Side-chain swaps in a minibinder against an acyl-CoA N-acyltransferase

The target is an acyl-CoA N-acyltransferase from Eubacteriales, or possibly one domain of it.

Target sequence: MGVELKKITHKDIDDFKLIQKWNNDNSIKYLLRPNFKEGEIEDIILEELIEGTRINEYKHTYMIVENDKKVGFVTINTNFKMLFNESDDTAWISICVGDNKCRGKGIGLKVMKLLEDKVMKLGKNKIELGVFEYNTKAINFYKKNGYKAIGKSENFVYYNGNWYSDIRMEKQINL

Starting binder sequence: KLEEIRSLEEEFFYYYRKKDKEKAVEVFKDFLELVKNLTDSKEINAAYKFLFRASYIESDGELKDIYEEAVKYVKEKRK

Co-folded model of the target and the binder:
């Protein structure tokens, strides 16, 4: 079988329960969510995840499905207002491979190609994303996939007793 | 002014989560007026973080316009 991205809506409650689980998982939550305070990041509430998808027509959420198993999710925002390089043809993305057993098996490359196809079908030809400075695996993953650093926001997130930057990265995904 | 930014952020999300849009908009308008006059880098950074946290806000209506205006001011001040 293979890897696919399955579009979900606010009506897909069980999928949002998985997304909530990963967003609250101590092993990955600080890789997914910014902590803006000196302390522990609060657990995310299911209703907030669902409502955020329902009210934002520019946010597209997909489950990563590998061999019929939901192993992560991606989001594409086609109208993100906090871009470093403002442009009508740029999408903002995030990727989470939540199933620890799937990491390191090449699933990330397949997911990236599928995600870039989705972005192009949504009418965008450039991607911008943020990755926290301490998430070196994700930084290396994006670099291997043709993303380049375009700047940073210093003292952006608190992690393990220190303040770190958010690294902004960008890729032109022509045709 | 740092504490004032943090207070406005807390108040905004309190009303927003209670679905009191009118009060949430009023709080965000107060935030916009404060942002127009910020000069301190720590205060500008706190405002930027609030805007980033609020980036999932409704894509329509009065709140959208105020949000986008605040983003313009903060981005200019970060240069």
């Amino acid at each position: 079988m293979g890897v696919e991205l399955k579009k979900i809506t606010h009506k897909d409650i069980d999928d949002f329960k998985l997304i909530q689980k990963w967003n609250n998982d101590n092993s990955i939550k600080y890789l997914l969510r910014p902590n803006f305070k000196e302390g522990e990041i609060e657990d995310i509430i299911l209703e907030e995840l669902i409502e955020g998808t329902r009210i934002n027509e520019y946010k597209h959420t997909y489950m990563i499905v590998e061999n019929d198993k939901k192993v992560g999710f991606v989001t594409i925002n086609t109208n993100f207002k906090m871009l470093f390089n403002e442009s009508d043809d740029t999408a903002w993305i995030s990727i989470c491979v939540g199933d620890n057993k799937c990491r390191g098996k090449g699933i990330g490359l397949k997911v990236m190609k599928l995600l870039e196809d989705k972005v192009m079908k949504l009418g965008k030809n450039k991607i911008e994303l943020g990755v926290f400075e301490y998430n070196t695996k994700a930084i290396n993953f994006y670099k291997k996939n043709g993303y380049k650093a375009i700047g940073k926001s210093e003292n952006f997130v608190y992690y393990n007793g220190n303040w770190y930057s958010d690294i902004r990265m960008e890729k032109q995904i022509n045709l | 002014k740092l504490e004032e930014i943090r207070s406005l952020e807390e108040e905004f999300f309190y009303y927003y989560r209670k679905k009191d849009k009118e009060k949430a908009v009023e709080v965000f308008k107060d935030f916009l007026e404060l942002v127009k006059n910020l000069t301190d880098s720590k205060e500008i950074n706190a405002a930027y973080k609030f805007l980033f946290r609020a980036s999932y806000i409704e894509s329509d209506g009065e709140l959208k316009d105020i949000y986008e205006e605040a983003v313009k001011y903060v981005k200019e001040k970060r240069k």

All structures here are computed, and the effects on binding are estimates that no experiment has tested.

The first candidate carries F52Y, in the binder's third helix, where F52 nestles among the target's F36, F80, M82, W92 and F156. What does this swap do to affinity?

Prediction: It leaves it alone, so the starting binder remains the parent sequence, the best so far and the base for the next swap. Tyrosine trades the target's F80 for P34 and keeps the other partners. This greasy pocket seems to accept the added hydroxyl without rewarding it.

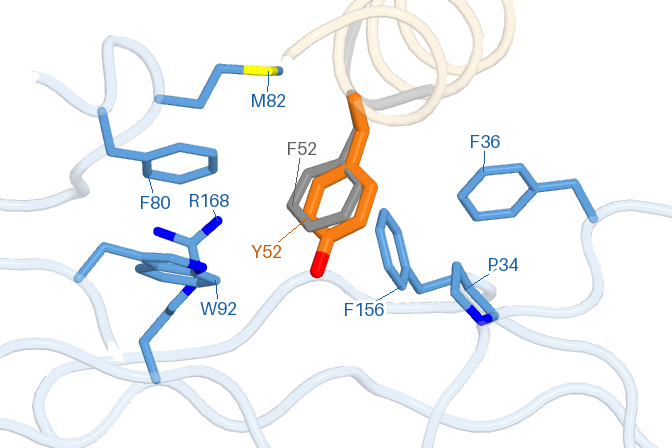
F52Y near the target's F36, F80, M82, W92 and F156, with the old side chain gray, the new one orange and target residues blue. Throughout, dashed lines are the polar contacts of just the one model drawn; the text follows the consensus of the predictions, so the two can differ.

V71, in the binder's fourth helix, rests against the target's M82. Would V71E be a step backward?

Prediction: Yes, binding worsens, and the swap is dropped. Glutamate still reaches M82 but lies near the target's E86. The binder shifts, and its Y48 loses the target's F156 and R168. Charge repulsion beside a hydrophobic contact is a likely cause.

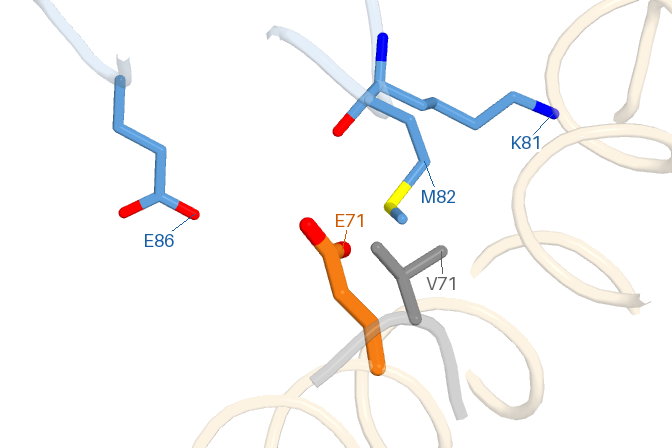
V71E with the target's K81, M82 and E86.

On the same binder helix, E68 lies against the target's K81 and forms a salt bridge with it. Is E68R an upgrade?

Prediction: No, more of a sidegrade, and the parent sequence stands. Arginine still touches K81, now setting positive charge against positive charge. The salt bridge appears to be worth little, though new hydrogen bonds elsewhere may mask its loss.

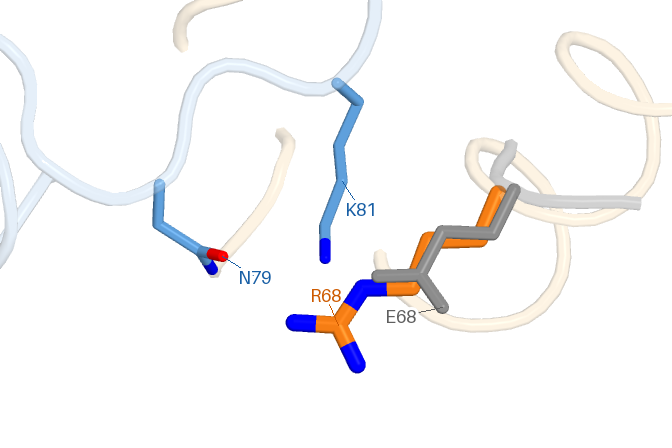
E68R with the target's N79 and K81.

The binder's K75, also in helix four, hydrogen-bonds to the backbone of the target's K81 and L83, touches M82 and forms a salt bridge with E86. How does K75H affect affinity?

Prediction: It stays about the same, and lysine is retained. Histidine keeps the K81 bond and lies against M82 and E86, without the salt bridge or the L83 bond. A shorter polar side chain may be enough along this target loop.

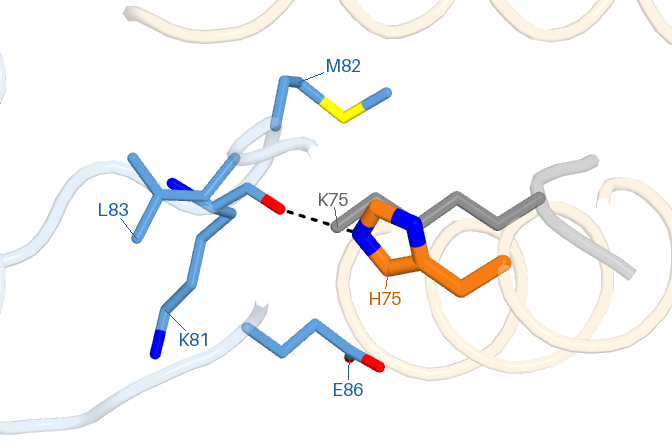
K75H with the target's K81, M82, L83 and E86.

N45, in the binder's third helix, makes a hydrogen bond to the backbone of the target's N155. Would N45F set the binder back?

Prediction: No, it is more like standing still, and the swap is not kept. The ring settles against the target's S153, N155 and F156, plausibly gaining in packing about what it loses with the hydrogen bond.

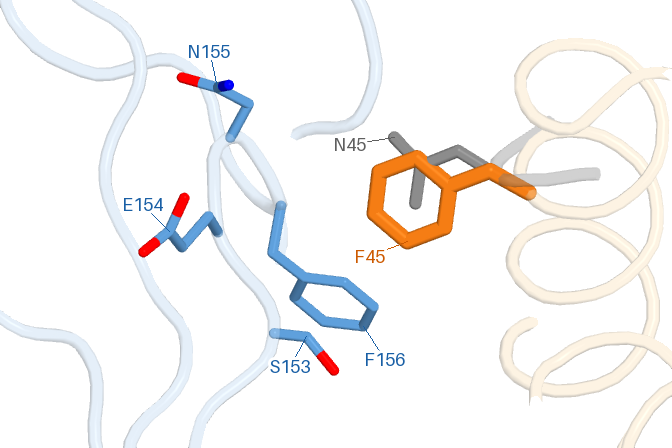
N45F with the target's S153, N155 and F156.

The next candidate has F52M, replacing the binder ring that meets the target's F36, F80, M82, W92 and F156. Is it an upgrade?

Prediction: No, a sidegrade, so phenylalanine stays. Methionine loses the target's F36 and W92 but holds F80, M82 and F156. Together with the tyrosine result, this suggests that the pocket needs a sizable, largely hydrophobic occupant, aromatic or not.

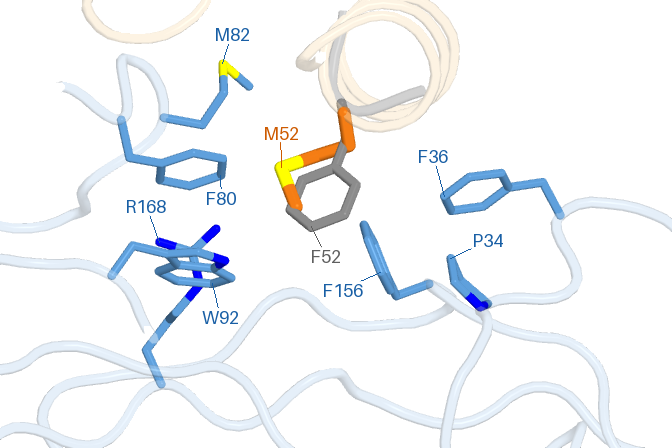
F52M with the target's F36, F80, M82, W92 and F156.

R78, at the end of the binder's fourth helix, hydrogen-bonds to the target's S153. What does R78M do to affinity?

Prediction: Very little, and the parent sequence is unchanged. Methionine finds no lasting partner on the target. The arginine's bond probably adds little, as is common where water can take a side chain's place.

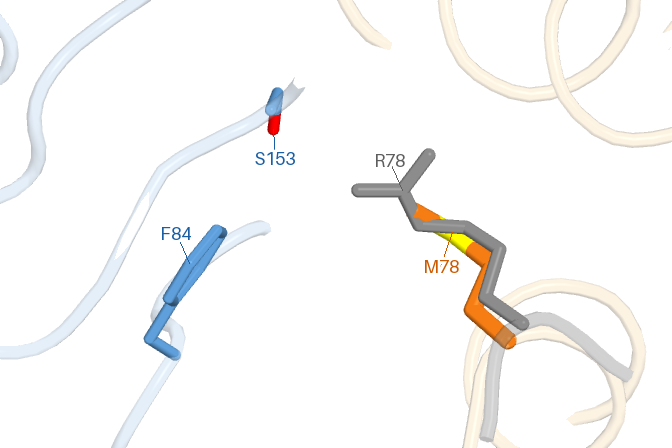
R78M with the target's F84 and S153.

The binder's Y67, in helix four, leans on the target's K81. Would Y67Q be a step backward?

Prediction: Yes, binding weakens, and tyrosine stays. Glutamine also touches K81, so the contacts alone do not explain the drop. A broad ring may cover the lysine's hydrocarbon stem better, or help hold the binder's own helices together.

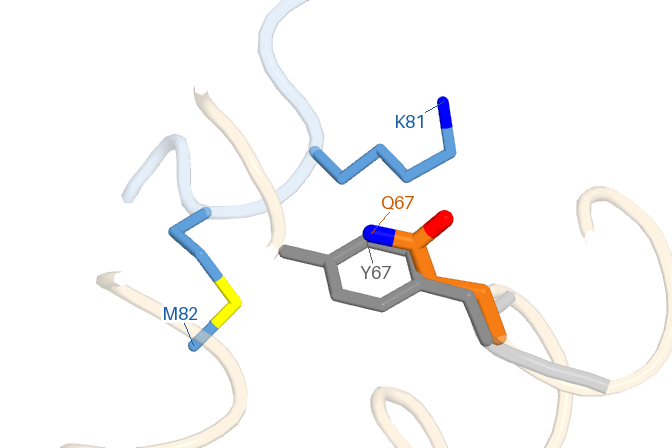
Y67Q with the target's K81 and M82.

K49, in the binder's third helix, lies against the target's F36 and F156 and hydrogen-bonds to the backbone of N155. Is K49Y an improvement?

Prediction: No, a large downgrade, and it is discarded. Tyrosine touches the target's P34 and F36 but loses F156 and the backbone bond. The binder's F52 also comes away from the target's F36 and M82. Lysine probably fits because its slender stem can lie between rings while its tip reaches the backbone.

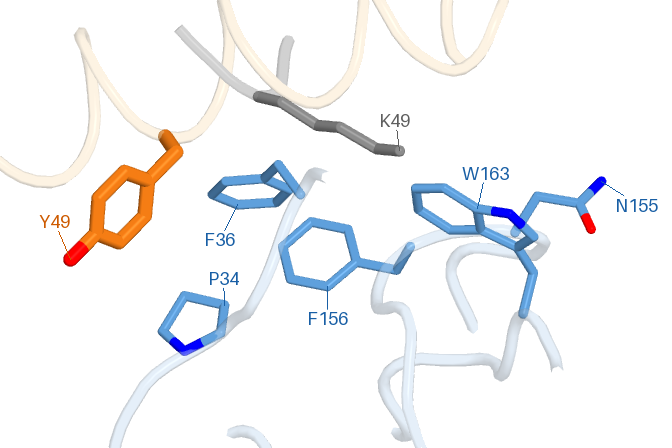
K49Y with the target's P34, F36, N155 and F156.

Next door on the binder, Y48 presses against the target's M82 and F156 and hydrogen-bonds to R168. What does Y48L do to affinity?

Prediction: It reduces it, so the parent sequence stands. Leucine keeps M82 and F156 but cannot make a side-chain hydrogen bond. Hydrophobicity alone seems insufficient, and the site may need a broad ring, a polar group or both.

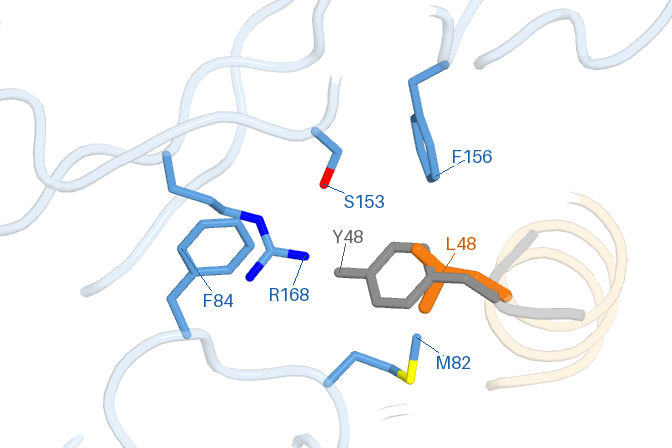
Y48L with the target's M82, F156 and R168.

K49R keeps the positive charge where the binder's lysine meets the target's F36, F156 and N155 backbone. Would this candidate be a step backward?

Prediction: Yes, binding worsens, and lysine stays. Arginine touches the target's F36, F156 and W163 but misses the N155 bond, and the binder's F52 again loses the target's F36. Both replacements share these losses, suggesting that lysine's shape and reach matter beyond its charge.

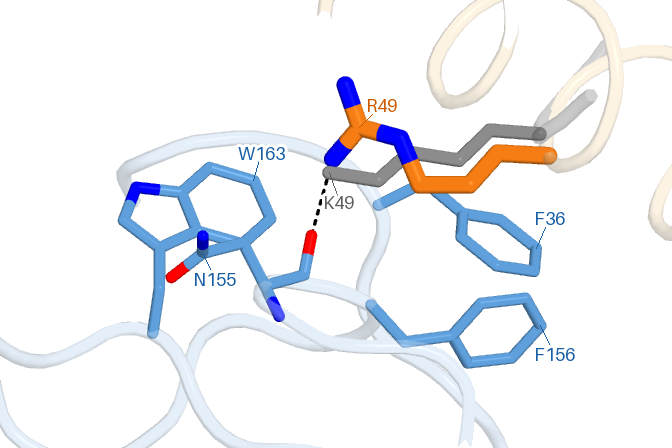
K49R with the target's F36, N155, F156 and W163.

R17, in the binder's first helix, forms a salt bridge with the target's E48. Is R17A an upgrade?

Prediction: No, a sidegrade, and it is not carried forward. Alanine makes no stable contact with the target, so the bridge looks dispensable, perhaps because water weakens the attraction.

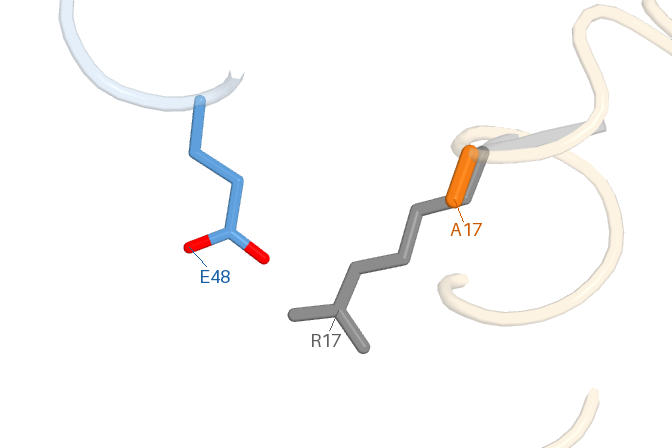
R17A with the target's E48.

Y48W enlarges the binder ring that contacts the target's M82 and F156 and bonds to R168. What happens to affinity?

Prediction: It rises, and this candidate becomes the parent sequence. Tryptophan keeps M82 and F156 and hydrogen-bonds to the target's S153 instead of R168. Elsewhere, the binder's F52 gains the target's P34, and the binder's E58 bonds to the target's N56 and N77. Leucine, tyrosine and tryptophan fare better in order of size, so broader packing is a likely reason.

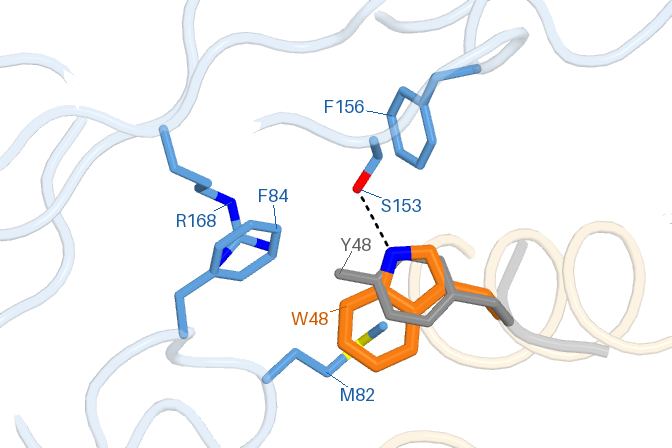
Y48W with the target's M82, S153, F156 and R168.

E22, in the binder's second helix, has no regular contact with the target. Would E22D be a step backward?

Prediction: No, more like standing still, and the parent sequence keeps only Y48W. Aspartate makes no steady contact either, and a shorter side chain of the same charge presumably matters little away from the interface.

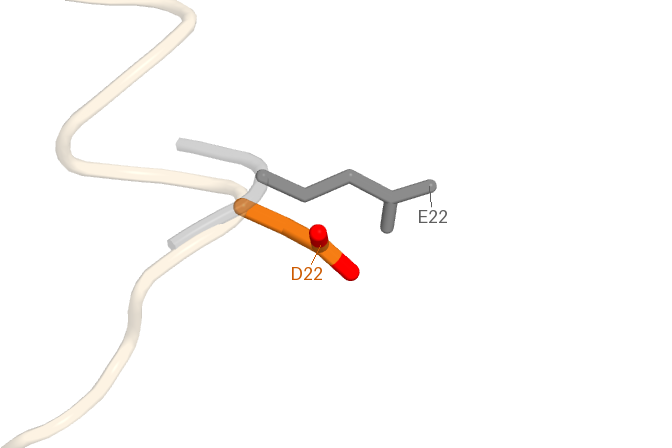
E22D, with no target residue near enough to be drawn.

In the current parent sequence, Y56 of the binder's third helix rests on the target's I55. Is Y56D an upgrade?

Prediction: Yes, an upgrade, and it joins Y48W in the parent sequence. Aspartate fits against the target's G52, I55 and N56, hydrogen-bonds to N56 and forms a salt bridge with K59. The binder's K19 also pairs with the target's E51, though near the like-charged R54. A short acid probably suits this spot because it can sit close to the target's helix and engage polar groups that tyrosine leaves unused.

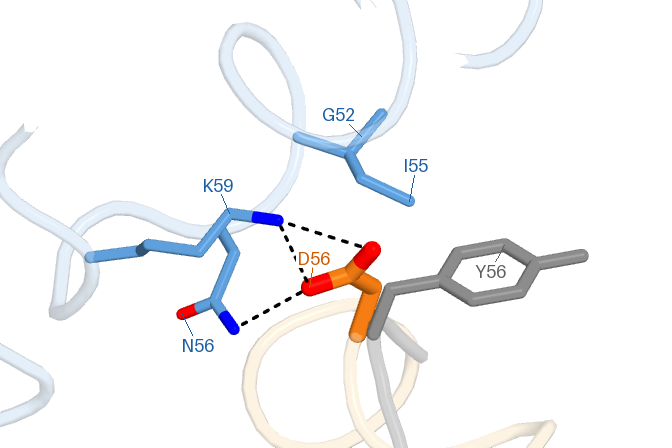
Y56D with the target's G52, I55, N56 and K59.

The binder's R17 still pairs with the target's E48 in this parent sequence. What does R17S do to affinity?

Prediction: It leaves it about where it was, and arginine stays. Serine, like alanine, holds no contact with the target, a further sign that this salt bridge contributes little.

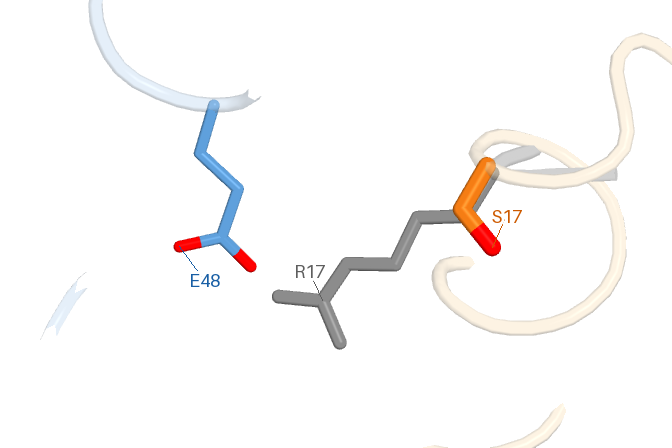
R17S with the target's E48.

E58, in the binder's third helix, lies against the target's N56 and hydrogen-bonds to it and to N77. Would E58S cost the binder ground?

Prediction: No, it holds about level, and the swap is set aside. Serine only grazes the target's N56, N79 and K81. The glutamate's bonds may do little more than replace bonds to water.

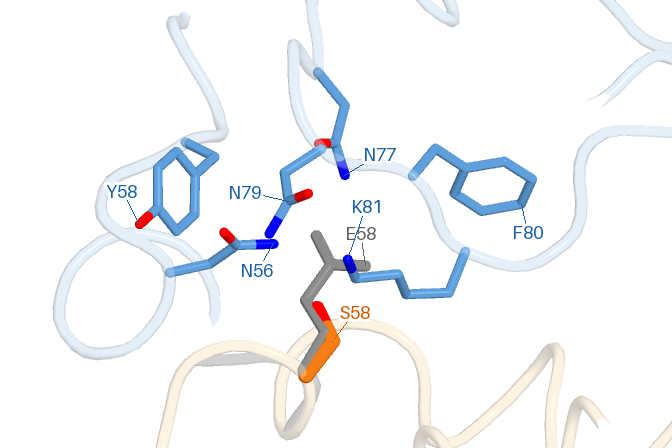
E58S with the target's N56, N77, N79 and K81.

R53, on the same binder helix, only brushes the target's F36 in this parent sequence. Is R53T an upgrade?

Prediction: No, more of a sidegrade, and the parent sequence stands. Threonine's contact with F36 is just as faint, suggesting a marginal position. The binder's W48 also loses its bond to the target's S153 without clear cost, which hints that tryptophan helps mainly through packing.

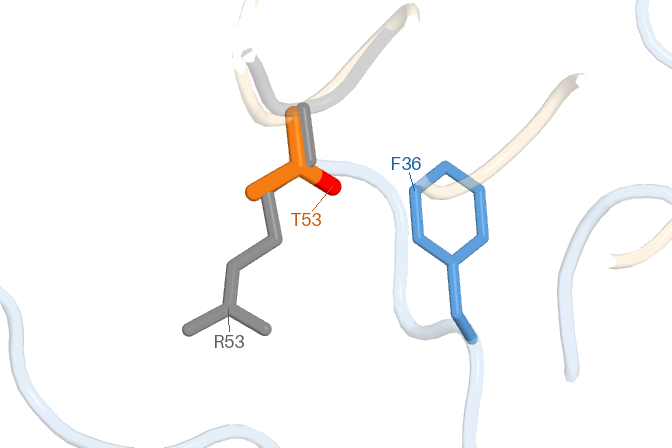
R53T with the target's F36.

The best design overall carries Y48W and Y56D. It is predicted to bind far better than the starting binder, with a confidently modeled interface.

Final binder sequence: KLEEIRSLEEEFFYYYRKKDKEKAVEVFKDFLELVKNLTDSKEINAAWKFLFRASDIESDGELKDIYEEAVKYVKEKRK

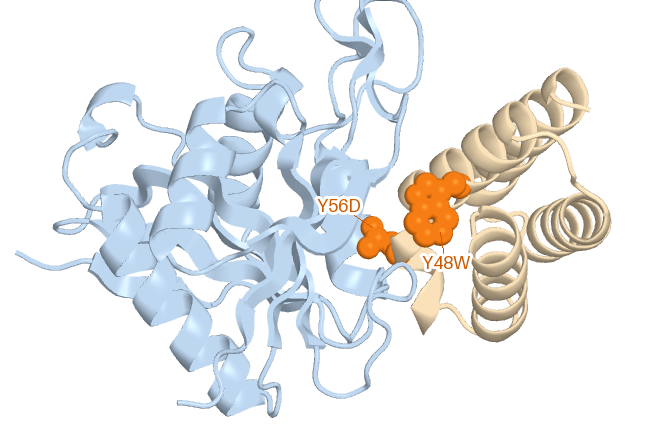
The whole final complex, with the target pale blue, the binder pale orange and the side chains that differ from the start as orange spheres.

Against this target, the predictions favor a binder whose third helix covers the hydrophobic patch around the target's F36, M82 and F156. Binder position 48 does best with a large aromatic, tryptophan ahead of tyrosine. Position 49 favors lysine, which reaches the target's N155 backbone, while position 52 accepts phenylalanine, tyrosine or methionine. At position 56, aspartate complements the target's N56 and K59. On the binder's fourth helix, tyrosine at 67 and valine at 71 are favored against the target's K81 and M82.

The predictions argue against leucine at binder position 48, tyrosine or arginine at 49, glutamine at 67, and an acid at 71 near the target's E86. The polar contacts at binder positions 17, 45, 58, 68, 75 and 78 tolerate the single swaps tried with little computed change, so a salt bridge or hydrogen bond in a model need not be one the interface depends on.